# A nanobody against a flagellar gene repressor

The surface this nanobody covers takes in a run of short helices rich in small polar side chains, a neighbouring loop and, at the outset, the C-terminal tail. It belongs to a Phyllobacteriaceae DNA-binding transcriptional repressor of flagellar, motility and chemotaxis genes, possibly just one domain of it. Every structure and binding verdict here comes from computation, not experiment.

Target: MNAPLNHPLPLLDLDVLRTFVAIAETGSFTTAANAVFRTPSAVSMQIKKLEDILGRSVFARDARSVTLTTDGEMLLGYARRLLSINREVVSKFIIPDIVGVVRLGSPDDYGERVLHMS

Starting nanobody: QVQLQESGGGLVQPGGSLRLSCAASGDFSGPVNVGWYRQAPGHQRELVAVKTSGGRTGYTESVKGRFTISRDNARKMVYLQMNSLKPEDTAVYYCNAVEELSSSDYYEERQYWGQGTQVTVSS

Computed backbone of the complex, before any changes:
Amino acid sequence: MNAPLNHPLPLLDLDVLRTFVAIAETGSFTTAANAVFRTPSAVSMQIKKLEDILGRSVFARDARSVTLTTDGEMLLGYARRLLSINREVVSKFIIPDIVGVVRLGSPDDYGERVLHMS
Amino acid sequence: QVQLQESGGGLVQPGGSLRLSCAASGDFSGPVNVGWYRQAPGHQRELVAVKTSGGRTGYTESVKGRFTISRDNARKMVYLQMNSLKPEDTAVYYCNAVEELSSSDYYEERQYWGQGTQVTVSS
Repeated sequence: MNAPLNHPLPLLDLDVLRTFVAIAETGSFTTAANAVFRTPSAVSMQIKKLEDILGRSVFARDARSVTLTTDGEMLLGYARRLLSINREVVSKFIIPDIVGVVRLGSPDDYGERVLHMS
Repeated sequence: QVQLQESGGGLVQPGGSLRLSCAASGDFSGPVNVGWYRQAPGHQRELVAVKTSGGRTGYTESVKGRFTISRDNARKMVYLQMNSLKPEDTAVYYCNAVEELSSSDYYEERQYWGQGTQVTVSS
């Protein structure tokens, strides 16, 4: 039974997307938590809420190490683009070097990351 | 139980270089991310550099191109080469390791911190 979609689509929290990207890039909930100034349990709760909103898992449930699902790989691409737009907008109003904002990756053809990973 | 110990901090002139070392006094039982953090008075401790268990490296924007994290698994050492030092780099630098303990629960990781080493860049 399918009902038409009459409700507004949810808004994703950019703070949560930043956390998600950090986990994906570092392979660690704890390392990501350190990078975004949160506890590992808070980070885990952010991801649970994200998955509840999407109705899909973005990290594999039974993997020994942090592993993206197919839906997680797709989300990662979109999350990077959304965070890049956010950084561009904010940079028009705030001078990041003075504020001391941690910037990972630049807005370029390679996308955005929580850390500049290589 | 693993313990981390930093060394190599000190006083240096702007533009100078230092190499920080971090020795681990035990064996990790799983894959490990290693990293360096720093804290200046009145500021939060911030991530400076990370090297993942898969070998990828990451740096905070303010040190990119000047600092290099490296690791010697055989000697259980982590290094931070710091070049072109600026007064803004003055801080206590901490070595960090994050060890994976279980694959079925994303919360099951163990974190280790060193005691810190002071780096002072005076103009």

Numbering is sequential along each chain, not by an antibody scheme. Each round modifies the running best, and its swaps carry forward only where stated.

## The helical patch and its surroundings

Round 1, N33H in CDR1, is predicted to impair binding severely. Binder Asn33 hydrogen-bonds to target Thr31 and the backbone of target Thr26. The bulkier histidine ring probably cannot reproduce that geometry, and the model finds no reliable placement for the variant.

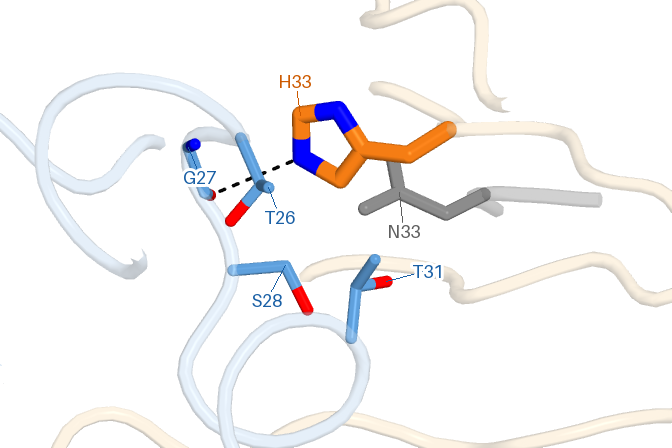
N33H beside target Thr26 and Thr31, with the old side chain gray, the new one orange and target residues blue. Here and below, any dashes link polar atoms that lie close in one sampled model; the text goes by what most predictions agree on, which may be fewer bonds.

Round 2, V50A/S103V/Y106F/Q111S, scores far below the start. Binder Val50, Ser103 and Tyr106 rest against target Leu115, Ala63 and Phe29 respectively, while binder Gln111 hydrogen-bonds to target Asn34. Alanine and serine may fall short of their partners, but without a dependable complex no single swap can be blamed.

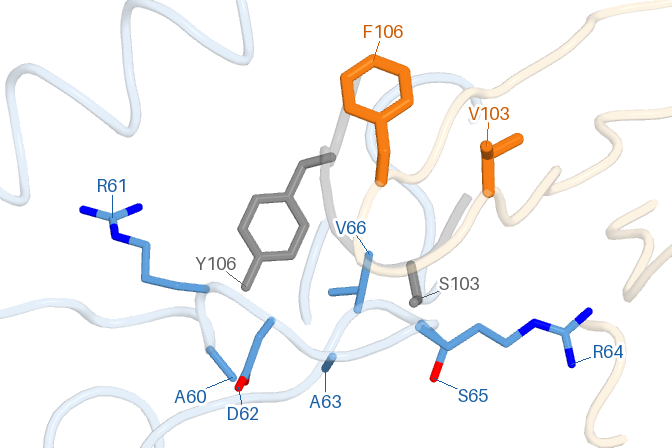
Y106F and S103V, overlaid on the earlier pose, by target Ala60 to Val66.

In round 3, V50P/T52P/S103K/Y107F is far less likely to bind, by the model. Binder Val50 lies against the target's tail and binder Thr52 against target Thr26, whereas the nanobody's Tyr107 has no steady partner. The prolines could distort the CDR2 strand, though the variant's placement is too uncertain to tell.

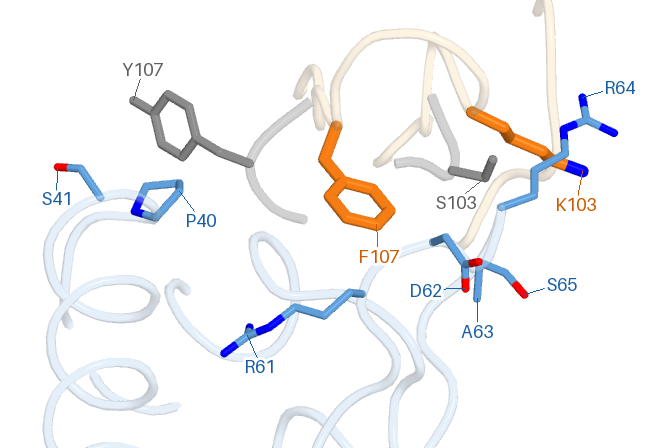
Y107F and S103K, overlaid on the earlier pose, near target Pro40, Ala63 and Arg64.

Round 4, G58R, gives a much poorer predicted binder. Binder Gly58 grazes target Leu115, His116 and Met117. There may be no room here for arginine, and the variant does not dock convincingly.

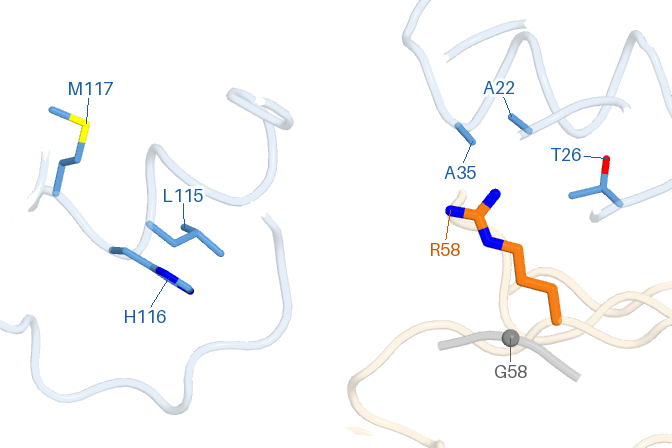
G58R among target Thr26, Leu115, His116 and Met117.

With S29W in round 5, a much weaker binder is expected. Binder Ser29, in CDR1, only brushes target Arg64, and the variant settles into no trustworthy pose. So light a contact does not explain the loss.

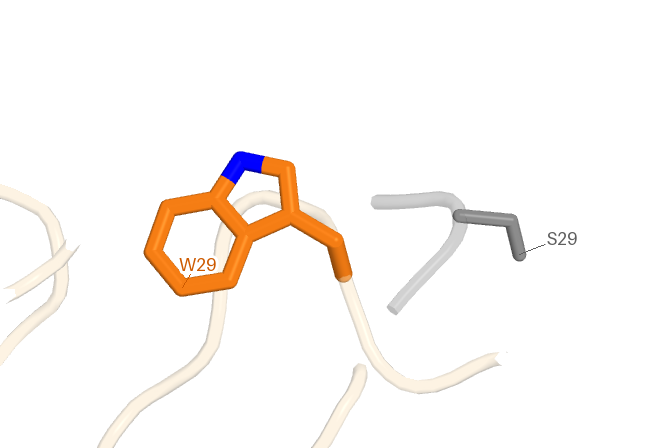
S29W overlaid on the earlier pose, with no target residue near enough to draw.

## CDR3 and the target's loop

Round 6, E100N, is predicted to improve binding and becomes the running best. Binder Glu100 leans on target Ser65, whereas the asparagine hydrogen-bonds to the backbone of target Arg64. An amide can donate to a carbonyl as a carboxylate cannot, which may be the advantage. The pose shifts too: binder Ser102 meets target Arg64, binder Tyr107 bonds to the backbone of target Phe29, and binder Tyr106 gives up its packing against target Phe29 and Phe59.

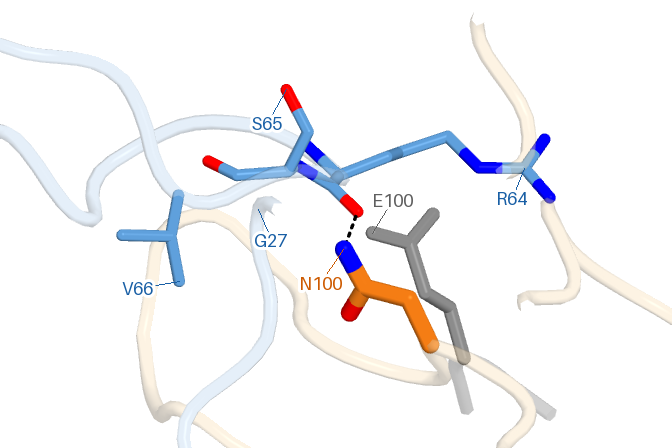
E100N beside target Arg64, Ser65 and Val66.

Round 7, T57I/S102G, scores above the running best, and both swaps are kept. Binder Thr57 by now only skims target Met117; after another shift, the isoleucine bonds through its backbone to target Ser118. Isoleucine favours extended backbones, which might help that pairing. Binder Gly102 retains only a light touch on target Arg64, and binder Arg56 settles against target Glu25. The credit cannot be divided.

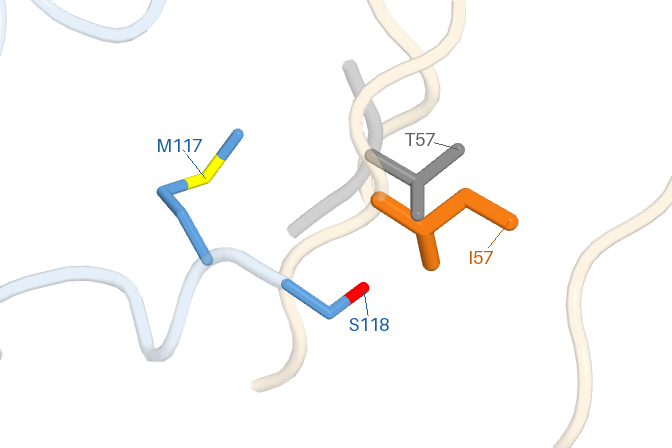
T57I beside target Met117 and Ser118.

In round 8, S103A/S104K/Y107G/E109Q is a far poorer predicted binder. Binder Tyr107 now nestles against target Phe29, Ser65 and Val66, packing that glycine cannot supply. Binder Glu109 hydrogen-bonds to target Ser28 and Thr30 and the nearby backbone, as suits a carboxylate at the start of a helix; glutamine keeps only part of that network. Binder Lys104 finds no steady partner. Any of these could contribute.

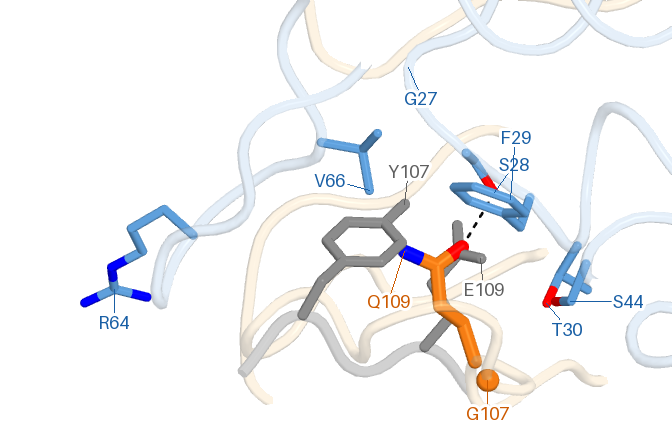
E109Q and Y107G with target Ser28, Phe29, Thr30 and Val66.

## CDR2 and the target's tail

Round 9, R56T, is less likely to bind, by the model. Binder Arg56 lies along target Glu25 and Met117, although close to the like charge of target Arg80. Threonine rests on target Ser118 instead, so the lost reach seems to outweigh any relief from repulsion.

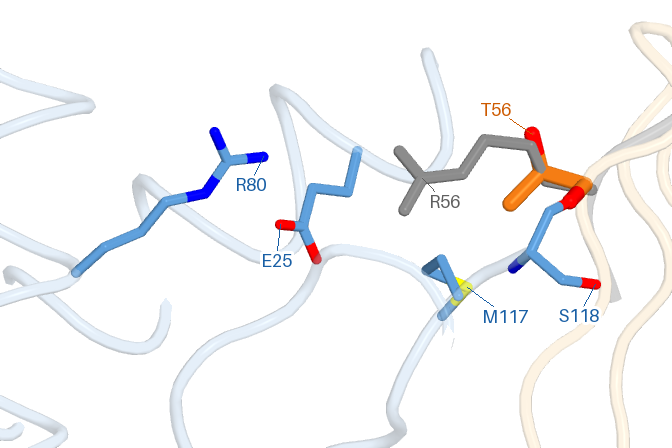
R56T with target Glu25, Arg80, Met117 and Ser118.

Round 10, R56K/I57V/N96G/D105I, scores far below the running best and yields no credible complex. The CDR2 swaps are conservative, while binder Asn96 and Asp105 merely graze target Asn34 and Asp62 respectively. The contacts offer no clear explanation, though glycine might loosen the base of CDR3.

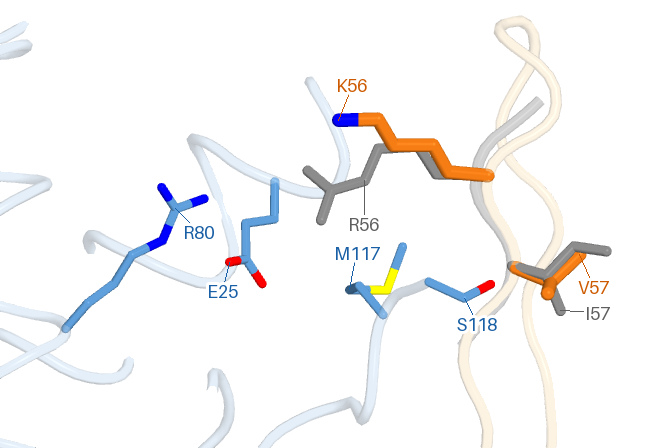
R56K and I57V, overlaid on the earlier pose, near target Glu25, Arg80 and Ser118.

R56L, in round 11, is predicted to impair binding greatly. Leucine keeps contact with target Glu25 but trades target Met117 for Arg113 and Leu115, and the shifted pose parts binder Leu47 from that same Leu115. Together with the threonine result, this suggests that arginine's length or charge suits the site.

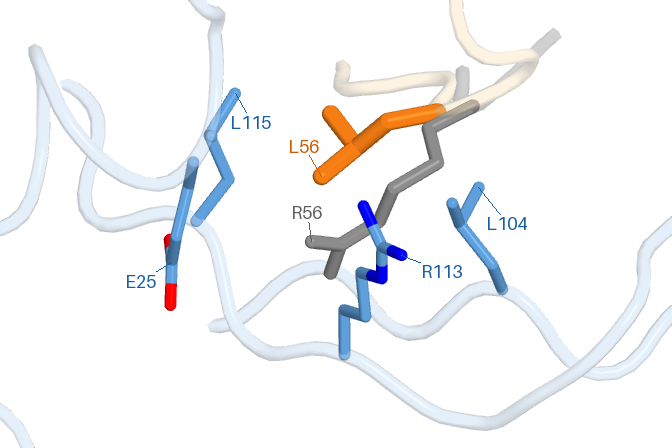
R56L near target Glu25, Arg113 and Leu115, with the old binder overlaid on the new pose.

Round 12, T52P/Y59H, is expected to give a much weaker binder. The proline still meets target Thr26, as the threonine does, but the nanobody docks differently. Binder Tyr59's backbone pairing with target His116 disappears, and the histidine just brushes target Val102 and Leu104. Either swap could drive the rearrangement.

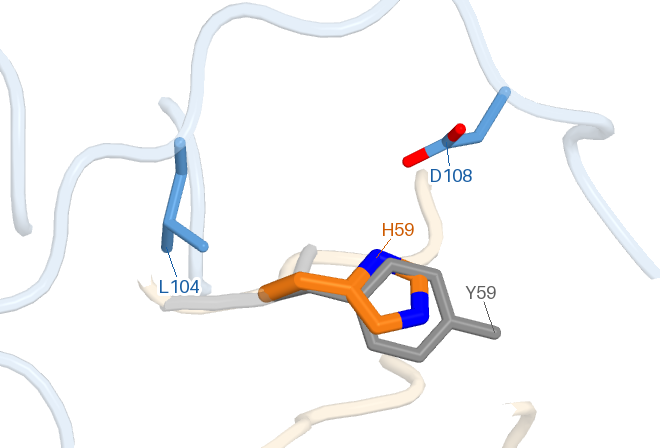
Y59H near target Leu104 and Asp108, with the old binder overlaid on the new pose.

In round 13, V50I/R56Y/Y59I/Y106F is far less likely to bind, by the model. Binder residue 50 leaves the tail for target Thr31, and binder residue 59 loses target His116. Binder Tyr56 hydrogen-bonds to target Glu25, and binder residue 106 stays peripheral. The shift also reaches the framework, breaking binder Tyr37's bond to target Asn34 and binder Glu46's contact with target Phe37, which may add to the cost.

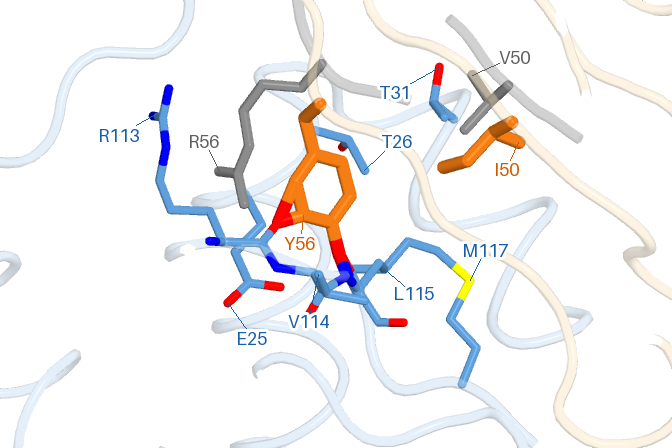
R56Y and V50I with target Glu25, Thr31, Leu115 and Met117.

## Across the three CDRs

Round 14, N33D/Y107L, makes a much poorer predicted binder, with no reliable docking. Aspartate keeps binder Asn33's shape but cannot donate a hydrogen bond to the backbone of target Thr26. Leucine lacks the ring that binder Tyr107 sets against target Phe29 and Val66. Both are plausible causes.

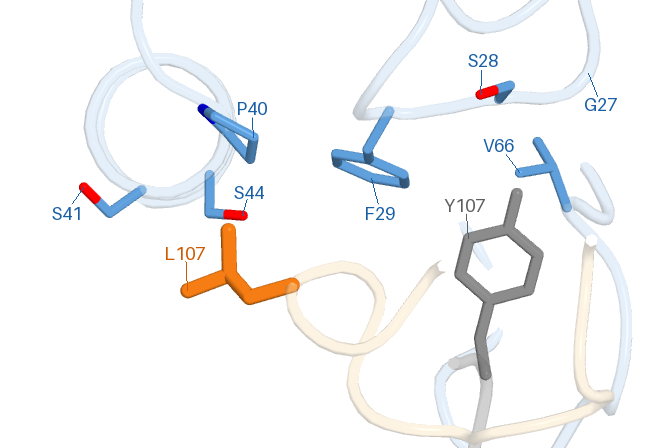
Y107L, overlaid on the earlier pose, near target Gly27, Phe29 and Val66.

Round 15, G58D/Y59L/G102S/Y106N, scores below the running best. Binder Asp58 brings a negative charge near target Glu25, probably unfavourably, and binder Leu59 loses the pairing with target His116. The CDR3 swaps alter only glancing contacts. As the pose shifts, binder Glu109 regains packing on target Thr30, but binder Tyr37 loses its bond to target Asn34 and binder Leu47 leaves target Leu115.

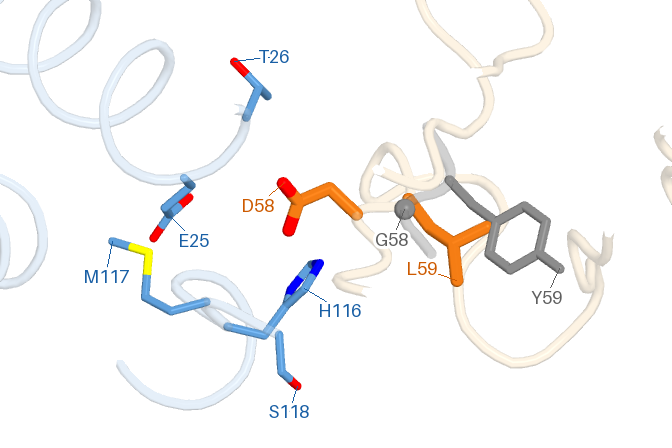
G58D and Y59L with target Glu25, His116 and Met117.

Round 16, V32I/S103A/S104D/Y106H, is predicted to improve binding, and all its swaps are kept. Where binder Ser104 only grazes target Asp62 and Arg64, aspartate forms a salt bridge with that arginine, which also gains a hydrogen bond from the backbone of binder Gly102. Binder Ala103 and His106 touch the loop lightly, and binder Ile32 has no steady contact. The salt bridge is the likeliest explanation, though no variant isolates it.

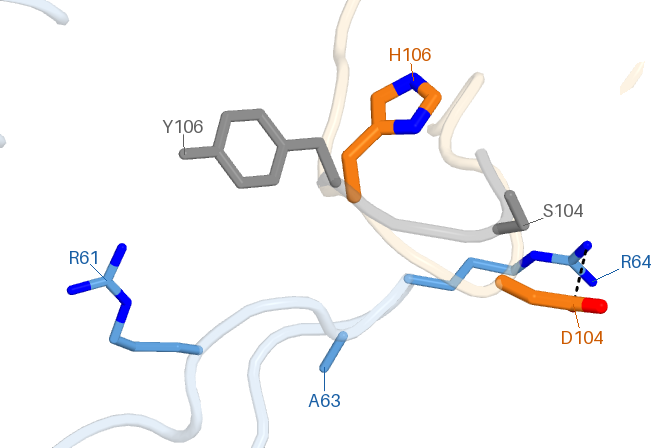
S104D and Y106H beside target Arg61, Ala63 and Arg64.

## The whole interface

The overall best is the round 16 design, carrying V32I/T57I/E100N/S102G/S103A/S104D/Y106H. It is a far better predicted binder than the start, with a confidently modelled interface.

Final nanobody: QVQLQESGGGLVQPGGSLRLSCAASGDFSGPINVGWYRQAPGHQRELVAVKTSGGRIGYTESVKGRFTISRDNARKMVYLQMNSLKPEDTAVYYCNAVENLGADDHYEERQYWGQGTQVTVSS

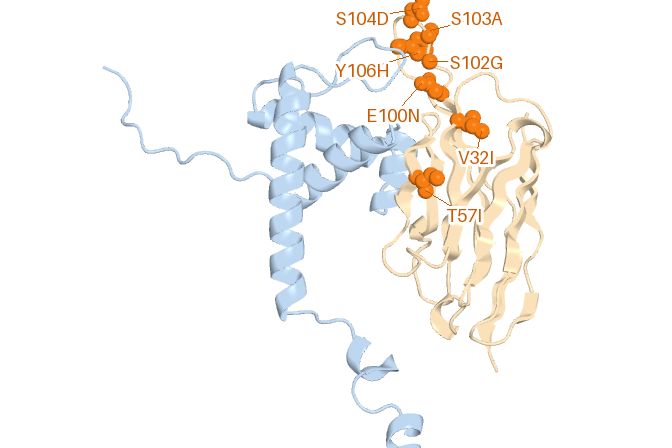
The final complex, with the target pale blue, the binder pale orange and side chains that differ from the start as orange spheres.

On the helical patch, the predictions favour closely fitted polar groups: binder Asn33 for target Thr26 and Thr31, binder Glu109 for target Ser28 and Thr30, and binder Tyr37 and Gln111 for target Asn34. The nanobody's Gln44, Glu46, Leu47, Thr52 and Val98 supply the surrounding packing.

At the target's loop, they favour an amide at binder position 100 and, less certainly, an acid at 104, both directed at target Arg64. They also favour a tyrosine at binder position 107, against target Phe29 and Val66.

In CDR2, they favour keeping Arg56 against target Glu25 and leaving binder Gly58 small and uncharged, although the tail is not a firm contact in the final model. They disfavour extra bulk at binder positions 29 and 33, and every design with CDR2 prolines or a replacement for binder Tyr59, though those prolines and replacements are only ever tested alongside other swaps.